Interviewer: The target is a thiol reductase thioredoxin from Flavobacteriia, and the binder is an 86-residue minibinder.

Target sequence: MKRIQLLLLTSLLIASCKNSQTSKYSTEPMKVETLIGEEGETVVLGYMNRANLNTEEFMTWFQPEYDLLKIPEGWIEKHAYLAQNLQFKLFLGTWCGDTQRELGGMFKLLDALGVNENQIEMYAISESKESPLGYEKDYDIINIPTLIFLENGKENNRIVEFPVESLIEDFSKILKKEAYQDAYADF

Starting binder: MSERLRRALRRLHGLTPEEMELVKDFAPAAEILIEKGLPVEEIRARLERFAERRLRYPFPPGSPTFRRVRRAMDELLEEIIADLRR

This is the structural model for those sequences.
Amino acid sequence: MKRIQLLLLTSLLIASCKNSQTSKYSTEPMKVETLIGEEGETVVLGYMNRANLNTEEFMTWFQPEYDLLKIPEGWIEKHAYLAQNLQFKLFLGTWCGDTQRELGGMFKLLDALGVNENQIEMYAISESKESPLGYEKDYDIINIPTLIFLENGKENNRIVEFPVESLIEDFSKILKKEAYQDAYADF
Amino acid sequence: MSERLRRALRRLHGLTPEEMELVKDFAPAAEILIEKGLPVEEIRARLERFAERRLRYPFPPGSPTFRRVRRAMDELLEEIIADLRR
């Protein structure tokens, strides 16, 4: 179903090697608001999608971290079912070193869990942790990246800024609804 | 981020760029706790736990890198605590 899209029509132009690339994400970047940071970096603000990360600038930090994360044997089989009916809200800053460190690994695990784009809402904020719509205020975002795990509209838990054990272990505890406190829970 | 913390960060030496990025995470954490108005000893305790959590993820406790970066965080902590007690 999700694999039968207009993308198959375009993949005839790019050859059959796209069979392994059945996309859970749009290939079309959203129109996004941007500004230039103090060091010349592109700062995205507001809603964005996975395709917006596919620039030379952003892939420079995203792809290496995505590739570096190693998923233990059997982990996907034990956890993918648990993500089937979840929603995720990801607050990030393309300028932010912590986002640049963690985002690739986060998406590696989301991809491995079979999470589709319609389960993930990505929202980019400024250095002052504000955005044009103020959406981050509704979710008490104090640091980024913040990945919120929701079930039926209610937050189960979140990862804030960095994992307290590892991305693998933190995802596992949250998905299994085991005891978990994010890096700032005692603040 | 307070200018006081930024100056303390600039005084640190002997860290790689990657190690300095880890130390930079300490400054926003400290600002959050200071703004809460907690007793100084509670600020110290929470920052000490935060430093441990932040470093444990990528580094084994006791590794040379862990010790070097932790020392830098402790130096910043002492500066923060001294200013809060004035």

Where do they meet?

Designer: Mostly along target loops that carry the aromatic F162, Y184 and F187 and the acidic D186, beside a helical stretch bearing D98, R101 and E102. Binder helix 2 lays A29, I32, L33 and K36 against F187. From helix 3, F50 touches the aromatic group, while R46, R49 and R53 engage D186. All the structures and effects discussed here are computed from models of the binding interface, not measured.

Interviewer: The first trial combines D25R and Y57V in the binder. What happens?

Designer: Predicted affinity decreases sharply. Binder Y57 originally rests against target P163 and S166, while D25 has no lasting contact. The variant cannot be placed reliably on the target, so there are no new contacts to read. A small valine may fail to replace the ring, but the edits are not separated. The starting design remains the current lead.

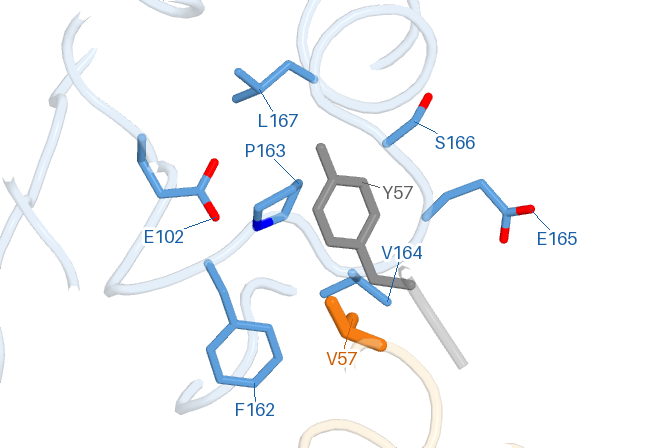
Y57V near target F162, P163 and S166, with the old side chain gray, the new one orange and target residues blue. Here and below, any dashes link polar atoms that lie close in one sampled model; the text follows the consensus of the predictions, so the two can differ.

Interviewer: What about R53K with P58H, both in helix 3?

Designer: That pair ranks better and becomes the current lead. Like the arginine, K53 forms a salt bridge with target D186 and a hydrogen bond to the A183 backbone, and it now leans on F162 instead of A183. H58 reaches target R101, where proline had no steady partner. Binder R54 also gains a salt bridge to target D98, and binder R46 a hydrogen bond to the F187 backbone. Either edit could be responsible.

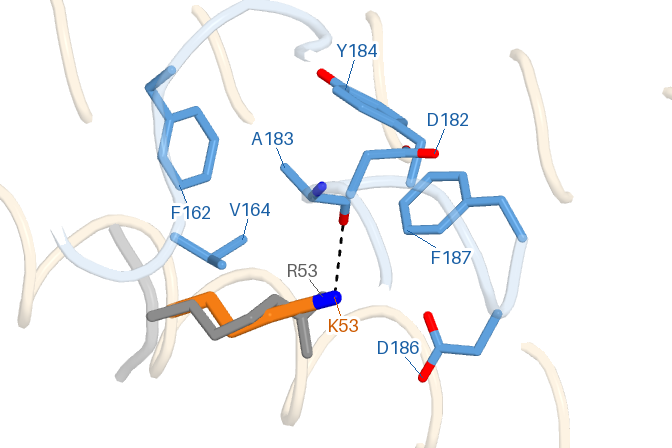
R53K beside target F162, A183 and D186.

Interviewer: And R46K, in the same helix?

Designer: It is predicted to boost binding, so it is carried forward. Arginine hydrogen-bonds to the target backbone at D186 and F187. Lysine keeps only the D186 bond, and binder K36 takes up the one to F187. The slimmer side chain may leave room for K36 to settle against the end of the target chain.

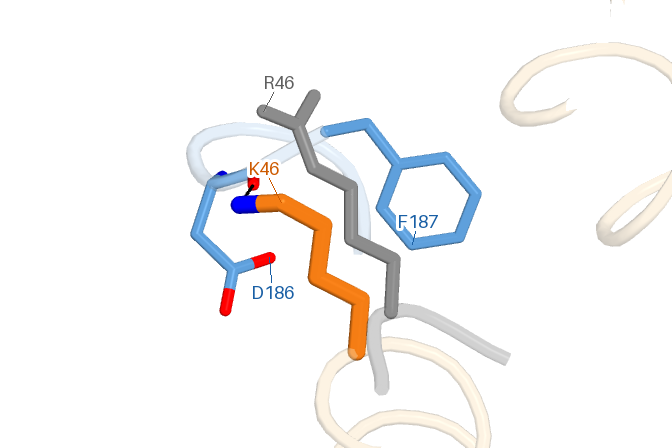
R46K beside target D186 and F187.

Interviewer: How does H58F fare?

Designer: The ranking is essentially unchanged. Phenylalanine lies against target R101 just as histidine does, which suggests that either flat ring can serve in this setting. The current lead keeps H58.

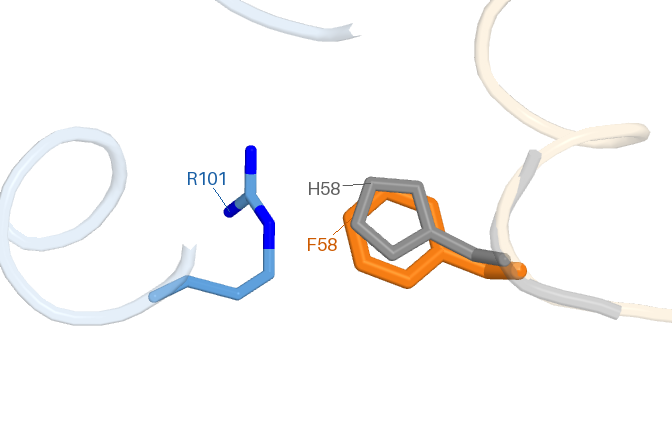
H58F next to target R101.

Interviewer: The next trial pairs K36F with H58E. What is the result?

Designer: Predicted affinity decreases, and neither edit is kept. F36 still touches target F187, but its side chain cannot donate the hydrogen bond that lysine makes to that residue's backbone. E58 only grazes target R101, despite their opposite charges. Binder K46 gains contact with F187, while binder R54 loses its salt bridge to D98. The lost polar contacts plausibly matter, though the cost cannot be assigned to one edit.

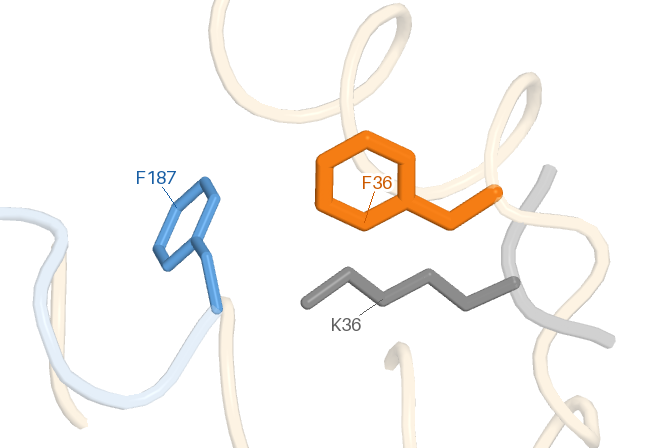
K36F next to target F187.

Interviewer: What does R54Y do alone?

Designer: It ranks worse, so R54 stays. This helix 3 arginine rests on target F162 and pairs with D98, although it sits close to the positive R101. Tyrosine preserves the F162 contact and removes that repulsion, but gives up the salt bridge. The attraction to D98 appears to be worth more than relief from R101.

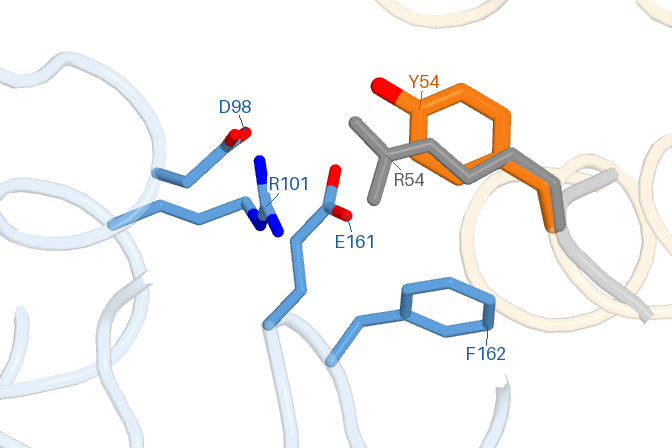
R54Y among target D98, R101, E161 and F162.

Interviewer: And K53M?

Designer: That edit is predicted to diminish binding. Methionine fits against target F162, V164 and A183, but it has no charged tip to pair with D186 or hydrogen-bond to the A183 backbone. Extra nonpolar contact does not seem to repay those losses, and the current lead retains lysine.

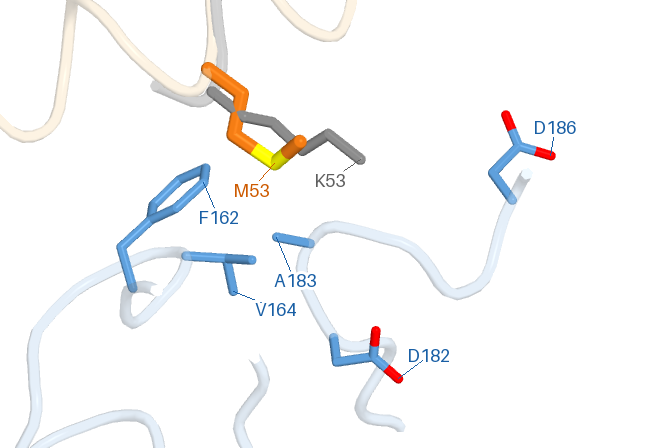
K53M with target F162, V164, A183 and D186.

Interviewer: Over on helix 2, what comes of L22H with D25K?

Designer: Predicted affinity increases, and both edits join the current lead. Going into this trial, binder D25 sits near target D98 and E161, an acid facing acids. K25 turns that repulsion into salt bridges with both. H22 just brushes target R101, where leucine had no stable contact. Meanwhile binder E21 pairs with R101, and binder H58 shifts from R101 to F162. The charge reversal is the most obvious explanation, but this trial does not isolate it.

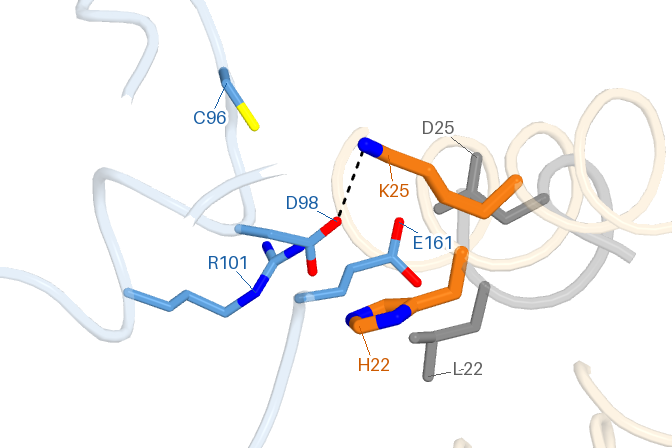
D25K and L22H near target D98, R101 and E161.

Interviewer: Suppose H22L restores the leucine, together with H58T?

Designer: The variant ranks worse, so both histidines stay. Neither L22 nor T58 holds a contact with the target, which removes the light touch on R101 and the histidine's packing against F162. Salt bridges also disappear between binder E21 and target R101, binder K25 and target E161, and binder R54 and target D98, although binder Y57 gains contact with R101. One or both histidines may support the surrounding charged network.

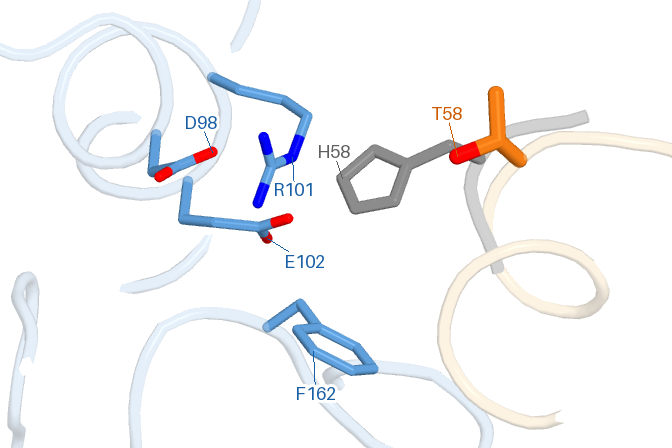
H58T with target D98, R101, E102 and F162.

Interviewer: How about K46N and F50V together?

Designer: Predicted affinity decreases steeply, and the pair is dropped. Binder F50 spans target F162, Y184 and F187, whereas the shorter valine no longer reaches F162. N46 touches F187 but lacks lysine's hydrogen bond to the D186 backbone. Binder I32 also loses Y184, K53 its bond to A183, and E21 its bridge to R101. Shrinking a central aromatic residue probably loosens the interface, though K46N may share the blame.

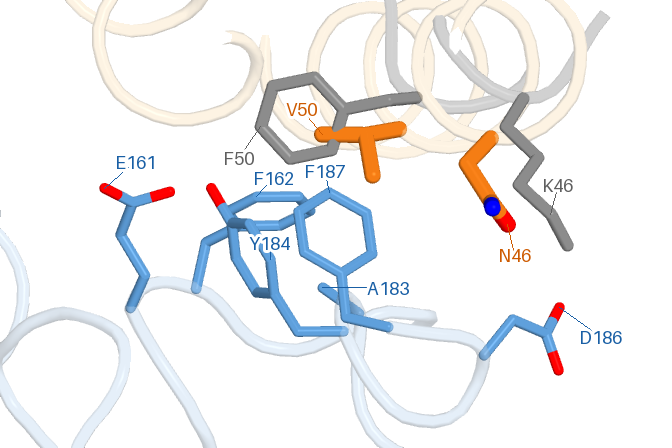
F50V and K46N with target F162, Y184, D186 and F187.

Interviewer: What is the effect of I32A with H58A?

Designer: It ranks far worse, leaving the current lead as it is. Binder I32 nestles against target Y184 and F187, and H58 against F162. Neither alanine keeps a steady contact. A methyl group is presumably too small to cover these aromatic surfaces, but how the loss divides between the positions is unknown.

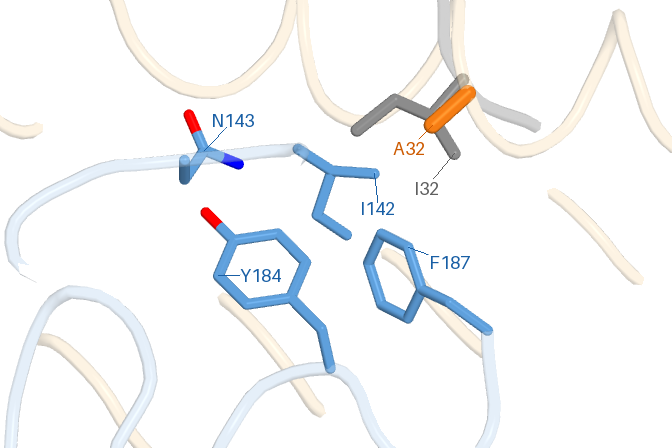
I32A near target I142, N143, Y184 and F187.

Interviewer: What happens with P28E, in helix 2?

Designer: This edit is predicted to boost binding and enters the current lead. Proline has no persistent target contact, while glutamate forms a salt bridge with target K129 and a hydrogen bond to N143. Those gains apparently outweigh the nearness of like charges, with E28 close to target E161 and binder E21 now close to D98. Replacing a proline may also steady the helix.

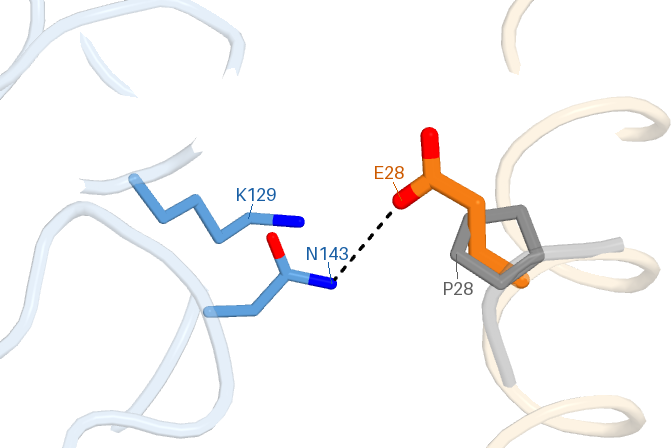
P28E beside target K129 and N143.

Interviewer: H58F comes up again, now on this design. What is the outcome?

Designer: This time predicted affinity decreases, so H58 is retained. Histidine contacts target F162, and phenylalanine contacts both F162 and R101. However, binder E21 loses its salt bridge to R101, and binder E28 its bridge to K129. The E21 pairing was absent when this edit was neutral, so the ring may now be competing for R101. The same edit can behave differently once its neighbours change.

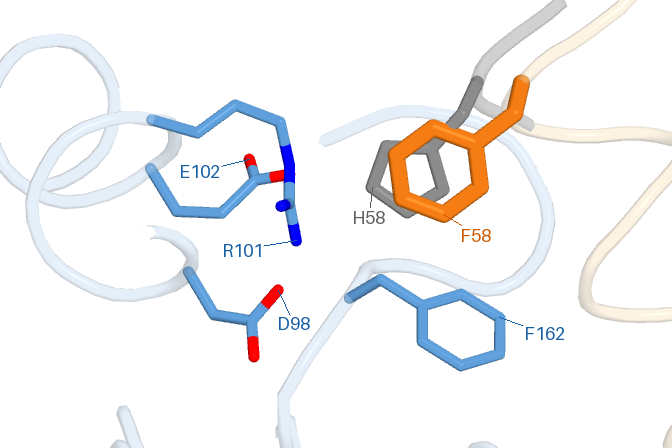
H58F among target D98, R101, E102 and F162.

Interviewer: And H22F?

Designer: It is predicted to diminish binding greatly, and H22 stays. Histidine only skims target R101, and phenylalanine finds no steady partner. Binder H58 moves onto R101, while the salt bridges from binder E21 to R101 and from binder K53 to D186 vanish. Histidine may help organize the polar residues around R101, but its own faint contact does not explain so large a drop.

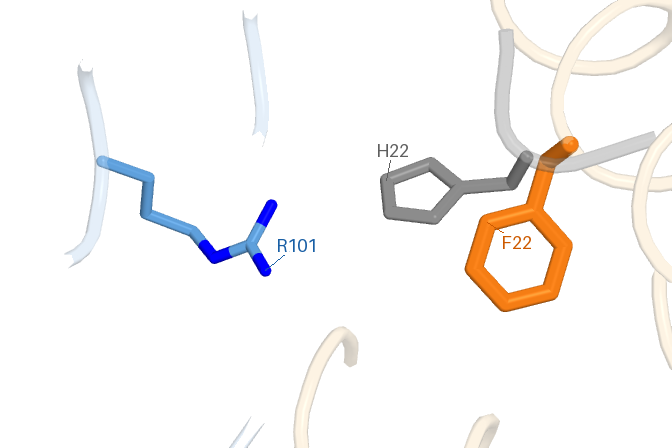
H22F near target R101.

Interviewer: Back on helix 3, how does R54N do?

Designer: It ranks much worse and is not kept. In the current lead, R54 bridges to target D98 and E161 while lying against F162. Asparagine keeps only the F162 contact, and binder E21 and E28 lose their salt bridges too. Together with the tyrosine result, this suggests that the position needs a long, positively charged side chain.

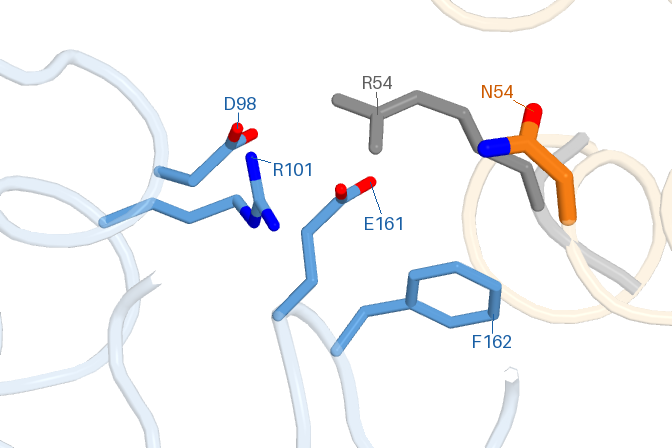
R54N with target D98, R101, E161 and F162.

Interviewer: What if K53R puts the arginine back?

Designer: Predicted affinity stays about level, and the current lead keeps K53. Both side chains touch target F162, hydrogen-bond to the A183 backbone and pair with D186. Binder E28 loses its bridge to K129 without evident cost. This hints that P58H drove the earlier gain from R53K with P58H, although the surrounding sequence has changed since then.

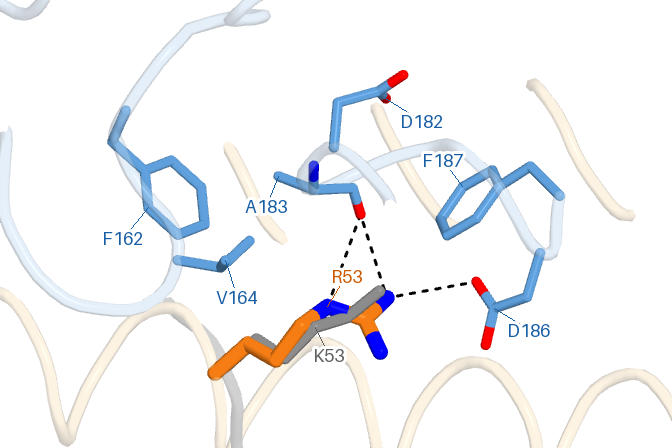
K53R beside target F162, A183 and D186.

Interviewer: Which design ranks best overall?

Designer: The one carrying L22H, D25K, P28E, R46K, R53K and P58H. It ranks far better than the start, and its interface is predicted with confidence.

Final binder: MSERLRRALRRLHGLTPEEMEHVKKFAEAAEILIEKGLPVEEIRAKLERFAEKRLRYHFPPGSPTFRRVRRAMDELLEEIIADLRR

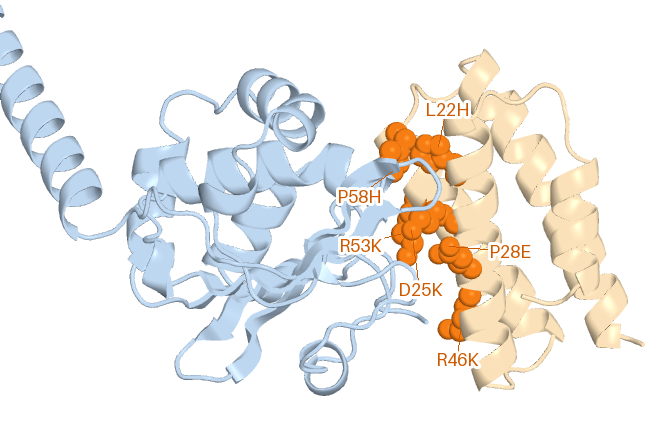
The whole final complex, with the target pale blue, the binder pale orange and the side chains that differ from the start as orange spheres.

Interviewer: So what does this target want from a binder?

Designer: The predictions favor substantial nonpolar side chains over target F162, Y184 and F187. Binder F50 spans that patch, A29, I32 and L33 gather around F187, and the rings of Y57 and H58 cover F162.

Around this core, they favor matched charges: binder K25 and R54 facing target D98 and E161, R49 and either lysine or arginine at 53 facing D186, E21 facing R101, and E28 reaching K129 and N143. Binder lysines at 36 and 46 hydrogen-bond to the target's terminal backbone, and histidine is preferred at 22 despite its slight contact.

The predictions argue against uncharged replacements at binder positions 53 and 54, phenylalanine at 22, and phenylalanine at 58 once the charged network is in place. An acid at 25, phenylalanine at 36 and small side chains at 32, 50, 57 or 58 also look unfavorable, though that evidence comes only from paired edits.